The binder covered a mixed surface on a DUF177 domain-containing protein from Actinomycetota: a helix bearing both acidic and nonpolar side chains, together with the strands and loops around it. The binder itself was a three-helix minibinder of 72 residues. All structures and outcomes here came from computational prediction and may not hold in an experiment.

Target sequence: MMSSPQTRALRINMVELLRHPGRGRTIEQEISAEDLGCQLGPGQFEIAGNVVVGVTAVAATDDIAVSGLVAIPWSGECRRCLKAISGVRNVDFDERFAPARDRDRLSSVDSELSLVEGDQIDLVEPIRETVMIETPTSVLCSDGCKGICDVCGVDRNEASCECVVVVRDERWAALDDLQLDD

Starting binder sequence: GAAILEAFLRAMDADDLEELFEELKQEFKRQRKFRISHGYTRAERKEFANEFFDNIFAVREEIRRRFRKRRQ

In silico complex, binder last:
């Protein structure tokens, strides 16, 4: 299986850009989650259509900056009441690239460059990473969502109950003492 | 790590879960920048990303399973 037209559109001729510093190349591409290699895990919000990529690559003397927006259509469930919701997450994309053959010269000066072994920059993996981390995980249907009752399961947005709120137990108290790992 | 997973499995409040997921998102970004800055290869960074996402997806599913169980 070779690349799709969608993934080929996310490749940039680095050598050509470096020959023309300051000249921008704009990429506007829709690409499916499947072509990006975004594997949906259990409990993840769904990617609800094609991801829309709109970025511009501009070369300076020694490197290329690629910047723009990635728009992620998503669907999922409200984190409090589990009702179906959907939307679009717009994410800033900023990546810098340089030829791997320049690594000795560049790595002593600027450590935030992704090194490119061939003549082309491939944006698929950086975009995949952006989509995977930025696709929503915890969204409310509205800011005022009351959620469901922990005891009886009633949707508090539509009804009320007189269930007693459970007092925080010792397991929960231990959570207050945790320091999150790096 | 295991401490973060234990925290998620003990959390019963959806708002606490949102905070924990946001902290994990920021940790991924920090770890990605660290690897770029220290010359990790594209393959090594992809492996890290895959492992990180696999762990997060497992935690999300267990938490949703517990939340749906309480709704019953």
């Amino acid at each position: 299986m070779m690349s799709s037209p969608q993934t080929r559109a996310l490749r940039i001729n680095m050598v050509e850009l470096l020959r023309h510093p300051g000249r921008g190349r704009t990429i506007e591409q829709e690409i499916s989650a499947e072509d990006l290699g975004c594997q949906l895990g259990p409990g993840q919000f769904e990617i609800a259509g094609n991801v829309v990529v709109g970025v511009t690559a501009v070369a300076a003397t020694d490197d290329i900056a690629v910047s723009g927006l990635v728009a992620i259509p998503w669907s999922g469930e409200c984190r409090r009441c589990l009702k179906a919701i959907s939307g679009v997450r717009n994410v800033d994309f900023d990546e810098r690239f340089a030829p791997a053959r320049d690594r000795d010269r560049l790595s002593s000066v600027d450590s935030e460059l992704s090194l490119v072994e061939g003549d082309q920059i491939d944006l698929v993996e950086p975009i995949r990473e952006t989509v995977m981390i930025e696709t929503p995980t915890s969204v409310l249907c509205s800011d005022g969502c009351k959620g469901i009752c922990d005891v009886c399961g009633v949707d508090r947005n539509e009804a009320s109950c007189e269930c007693v709120v459970v007092v925080r137990d010792e397991r929960w108290a231990a959570l207050d003492d945790l320091q999150l790992d790096d | 790590g295991a401490a973060i997973l234990e925290a998620f499995l003990r959390a019963m409040d959806a708002d606490d879960l949102e905070e924990l997921f946001e902290e994990l998102k920021q940790e991924f970004k920090r770890q990605r920048k660290f690897r770029i800055s220290h010359g990790y290869t594209r393959a090594e960074r992809k492996e890290f990303a895959n492992e990180f996402f696999d762990n997060i997806f497992a935690v999300r599913e267990e938490i949703r399973r517990r939340f749906r169980k309480r709704r019953q």

The binder met this surface mainly through its second and third helices. Each candidate was built on the best design so far, called the reference, and compared with it.

The first candidate combined D15N and E18R in the second helix. Binder Asp15 had formed salt bridges with target Arg79 and Arg80, while Glu18 paired with Arg79 and lay against Ser138. The mutations yielded a looser predicted binder, with no reliable placement on the target. Removing two negative charges and adding a positive one beside these arginines probably spoiled the charge match, though the mutations were not tested separately.

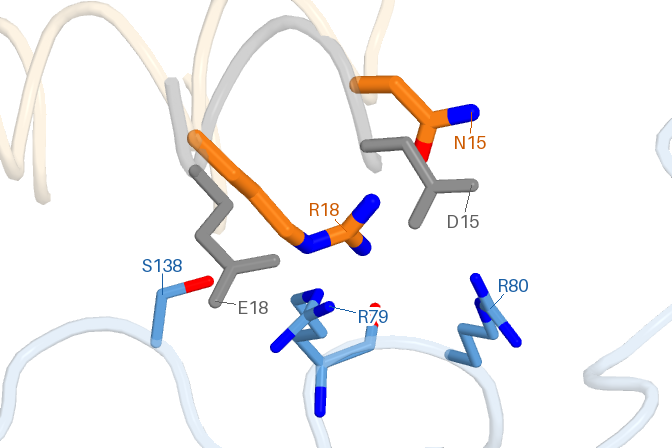
D15N and E18R are overlaid on the earlier pose near Arg79, Arg80 and Ser138, with old side chains in gray, new ones in orange and target residues in blue. In every panel, a dashed line is a polar contact in that particular model; the text follows the consensus of the predictions, so the two can differ.

E27R reversed a charge in the second helix, where binder Glu27 had no lasting contact with the target. Its predicted effect on binding was neutral, so the reference stayed. Arg27 found no steady partner either, which probably explained the tolerance. Elsewhere, binder Glu61 lost touch with target Pro42, and binder Arg64 with target Glu77.

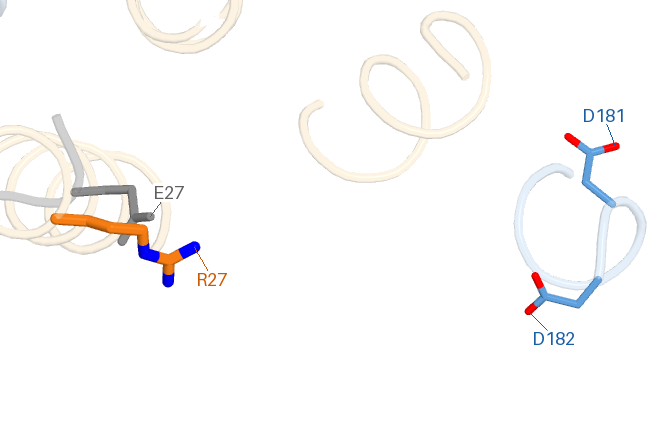
E27R is shown with target Asp181 and Asp182.

F8L shrank binder Phe8, a first-helix residue that made no consistent target contact. The candidate was flagged as probably indistinguishable from the reference in predicted binding and was not kept. Its pose was uncertain, so it offered only weak evidence that the position was tolerant.

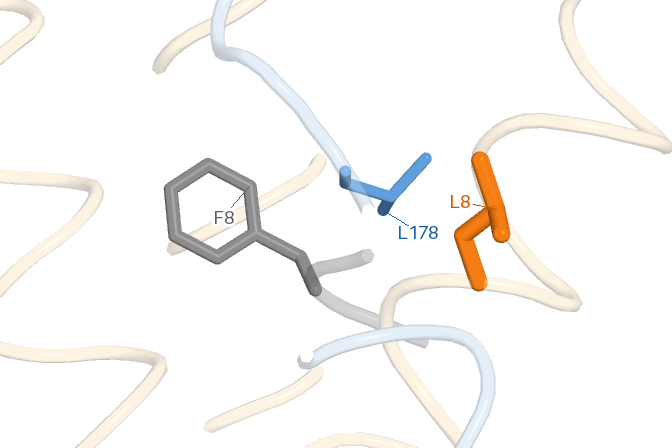
F8L is overlaid on the earlier pose near target Leu178.

R71N shortened binder Arg71, which rested against target Leu82 and Ile148 at the end of the third helix. The predicted change in binding was essentially none, and the reference stood. The pose shifted, and Asn71 only grazed target Asp150, suggesting that the arginine's contacts were dispensable in this design.

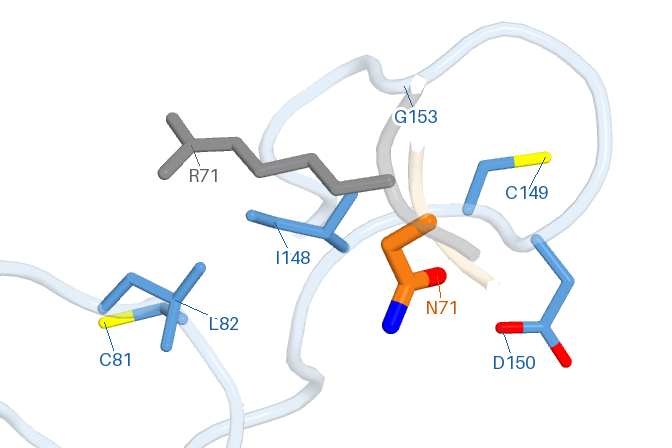
R71N is shown with target Leu82, Ile148, Asp150 and their neighbors.

M12F and A14V came together. Binder Met12, in the loop after the first helix, had brushed target Trp172, and Ala14, in the second helix, had rested on Arg79. With both mutations, predicted affinity climbed, and the candidate became the reference. Neither new side chain held a steady target contact. Elsewhere, binder Arg42 gained a salt bridge to target Asp122 and binder Arg60 a hydrogen bond to the backbone of target Thr135, while binder Arg64 and Arg68 lost their bridges to target Glu77. The benefit may have been indirect and could not be assigned to either mutation.

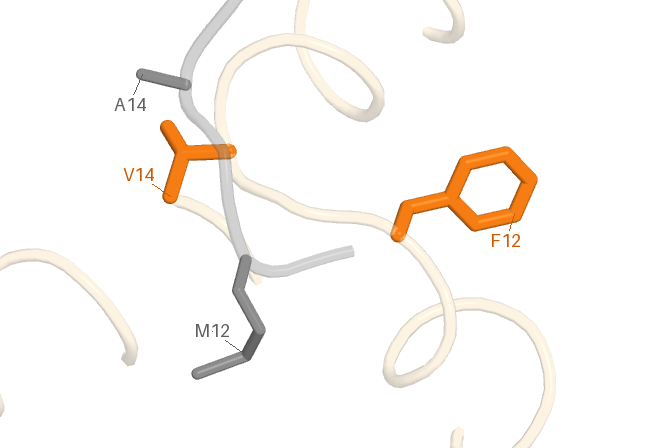
M12F and A14V are shown with the old binder overlaid on the new pose and no target residue near enough to draw.

S37E was paired with E61D. Binder Ser37, in the second helix, had sat against target Ser111, and Glu61, in the third, had lightly touched Pro42. The pair yielded a much looser predicted binder that lacked a dependable pose. A larger, negative side chain at position 37 may have clashed with the loop bearing target Ser111 and Glu112, but a cost from Asp61 could not be excluded.

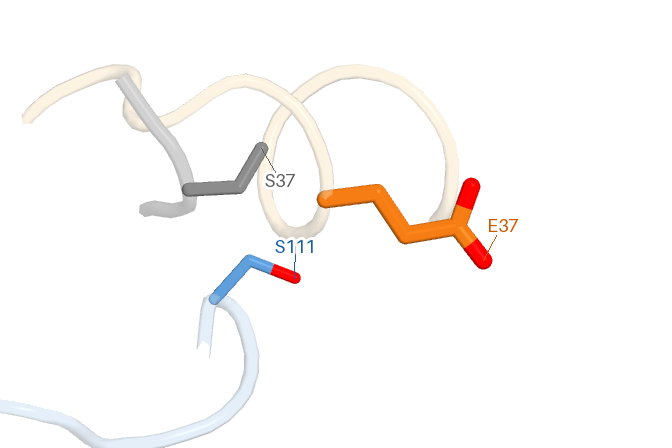
S37E is shown beside target Ser111.

E61K reversed the charge of binder Glu61, still only just in reach of target Pro42. The effect on modelled binding was neutral, leaving the reference in place. Lys61 leaned on Pro42, presumably through its hydrocarbon stem, and the sign of the charge seemed to matter little here.

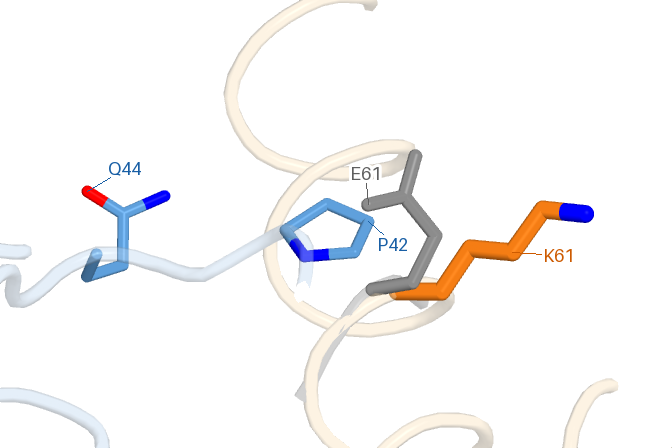
E61K is shown with target Pro42 and Gln44.

F28L replaced binder Phe28, whose ring reached from the second helix to Glu129 and Ile133 on the target helix. It was flagged as probably looser in predicted binding and set aside. No trustworthy pose emerged. Leucine remained nonpolar, but likely could not cover the same surface as the broad, flat ring.

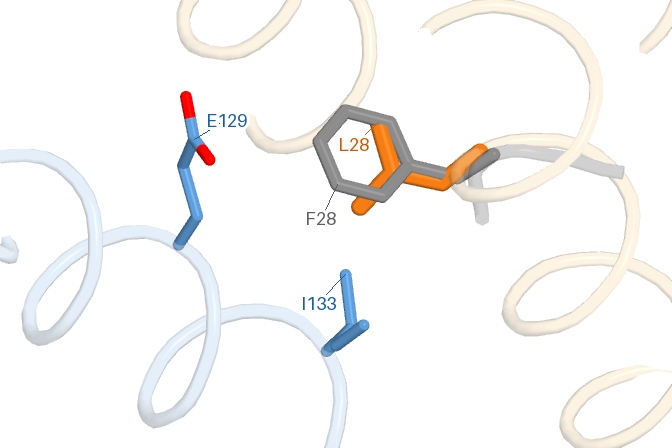
F28L is overlaid on the earlier pose beside target Glu129 and Ile133.

R32F, one helical turn further along, changed binder Arg32, which formed salt bridges with target Glu95 and Glu129. The predicted change in binding was a large decrease, and the mutation was dropped. The binder could no longer be placed with confidence. Phenylalanine offers neither positive charge nor hydrogen-bond donors, so the two carboxylates were probably left without a partner.

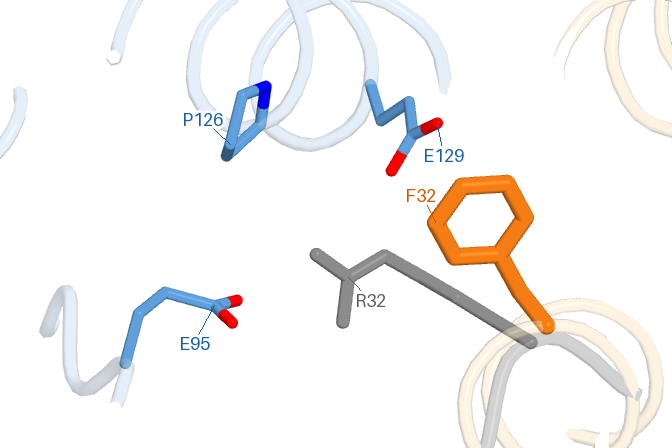
R32F is overlaid on the earlier pose among target Glu95, Pro126 and Glu129.

F28Y and F53Q altered two rings facing the target helix. Binder Phe28 had touched target Glu129 and Ile133, while Phe53, from the third helix, covered those residues and Met132. Where both were changed, predicted affinity fell sharply, and the reference was retained. The pose was unresolved. Glutamine probably made a poor cover for the nonpolar patch, and tyrosine's hydroxyl may have been hard to accommodate, but their shares of the loss were unknown.

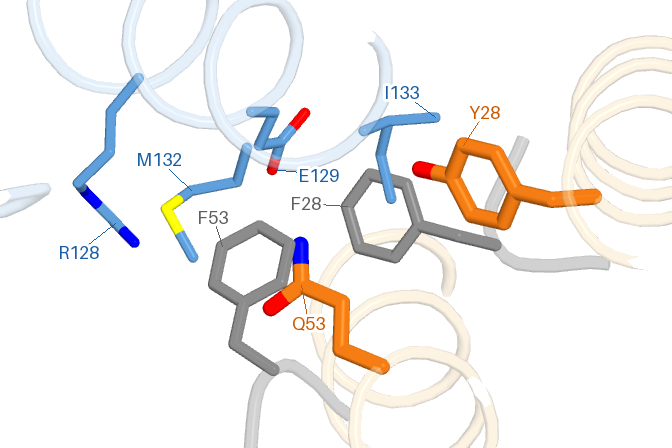
F28Y and F53Q are shown with target Arg128, Glu129, Met132 and Ile133.

E18Y exchanged an acid for an aromatic residue at binder Glu18, which paired with target Arg79 and touched Ser138. It yielded a tighter predicted binder and was carried forward as the reference. Tyr18 hydrogen-bonded to target Gln44 and nestled against Gln44, Arg79, Thr137 and Ser138. The wider contact apparently outweighed the lost salt bridge. Unlike the arginine tried earlier alongside D15N, tyrosine could lie beside Arg79 without charge repulsion.

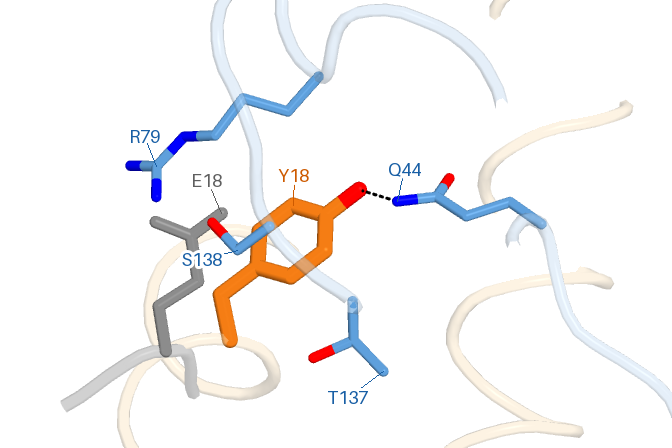
E18Y is shown with target Gln44, Arg79, Thr137 and Ser138.

F53W and R71Y both fell in the third helix. Binder Phe53 had lain across target Arg128, Glu129, Met132 and Ile133, and Arg71 now paired with Glu77 and touched Leu82. The predicted effect on binding was strongly negative, so neither was kept. No convincing pose was found. Since position 71 had accepted asparagine in an earlier design, an oversized tryptophan was the likelier cause, although Tyr71 could also have contributed.

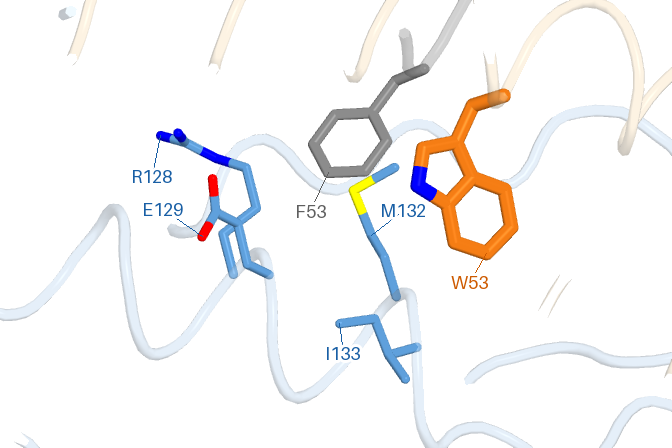
F53W is shown with target Arg128, Glu129, Met132 and Ile133.

F57A removed the ring of binder Phe57, which pressed from the third helix against target Gln39, Leu40 and Met132. The candidate was flagged as probably far tighter in predicted binding and became the reference. Ala57 only skimmed target Leu40 and Pro42, while binder Arg71 gained a hydrogen bond to the backbone of target Leu82. The ring may have crowded the Leu40 loop, with its removal letting the helix settle better. A side chain that touched the target was evidently not always helping.

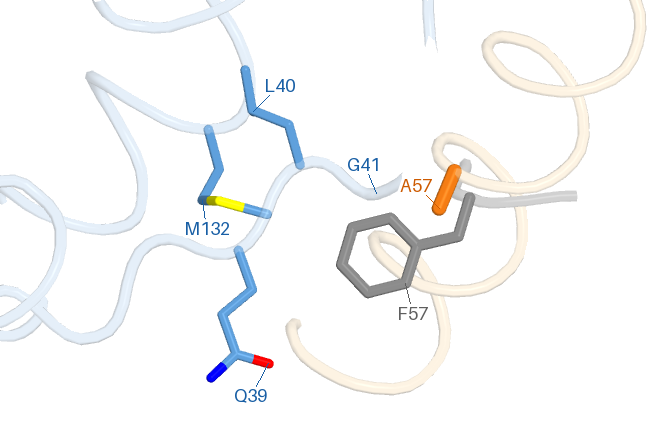
F57A is shown with target Gln39, Leu40, Gly41 and Met132.

A11D added a charge to the first helix at binder Ala11, which by then had no persistent target contact. No appreciable change in binding was predicted, and the reference held. Asp11 also stayed clear of the target, consistent with a position outside the interface.

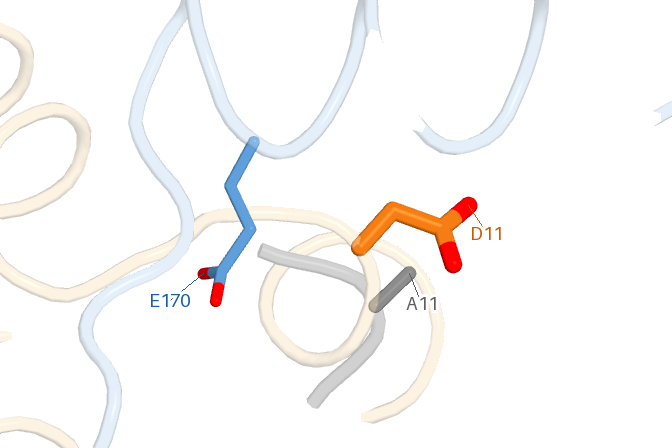
A11D is shown with target Glu170.

K33N shortened and neutralized binder Lys33, which lay against target Glu112 from the second helix. With this mutation, predicted affinity dropped steeply, and the candidate was discarded. Asn33 still touched Glu112 and even hydrogen-bonded to it. However, binder Ser37 lost its hydrogen bond to the backbone of target Ser111, binder Ala49 left target Glu129, and binder Arg71 lost its hydrogen bond to target Leu82. Lysine's length and charge may have helped seat the whole binder in a way that one new hydrogen bond could not.

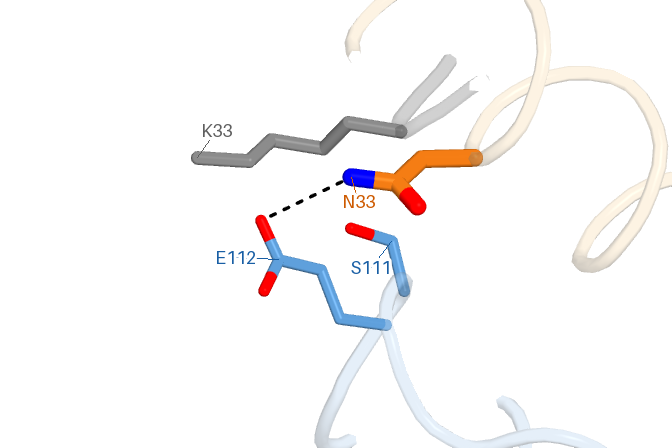
K33N is shown with target Ser111 and Glu112.

The best design overall carried M12F, A14V, E18Y and F57A. It was predicted to bind far better than the starting design, and its interface was modelled with confidence.

Final binder sequence: GAAILEAFLRAFDVDDLYELFEELKQEFKRQRKFRISHGYTRAERKEFANEFFDNIAAVREEIRRRFRKRRQ

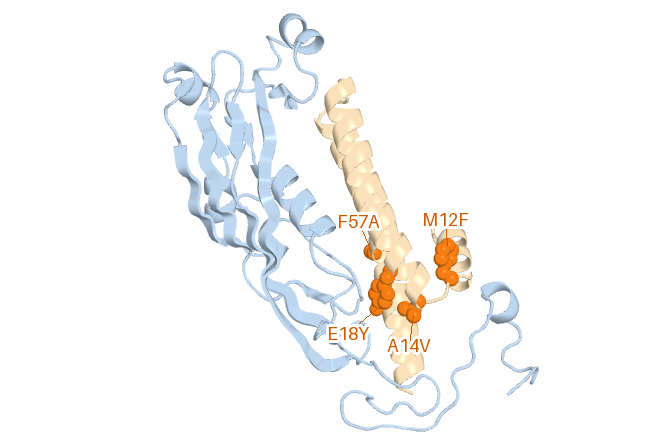
The final complex is shown with the target in pale blue, the binder in pale orange and the mutated side chains as orange spheres.

The predictions favored a binder that covered the target helix with phenylalanines at positions 28 and 53 and met the nearby acids with long, positive side chains. Binder Arg32 paired with target Glu95 and Glu129, and binder Lys33 lay against target Glu112. Further salt bridges, from binder Lys25 and Lys29 to target Glu134 and from binder Arg42 to target Asp122, were not tested by mutation. Near target Arg79, the favored arrangement was tyrosine at position 18, with Asp15 retained as a charge partner. Position 57 did best small, and Phe12 and Val14 helped as a pair for reasons that remained unclear.

The predictions argued against shrinking Phe28, removing the charge at position 32 or 33, and keeping a bulky ring at position 57. Less certainly, because the mutations came in pairs, they disfavored added positive charge near target Arg79, glutamate at binder position 37, and a polar or larger replacement for Phe53. Binder positions 11, 27, 61 and 71 each tolerated a single substitution with no predicted gain.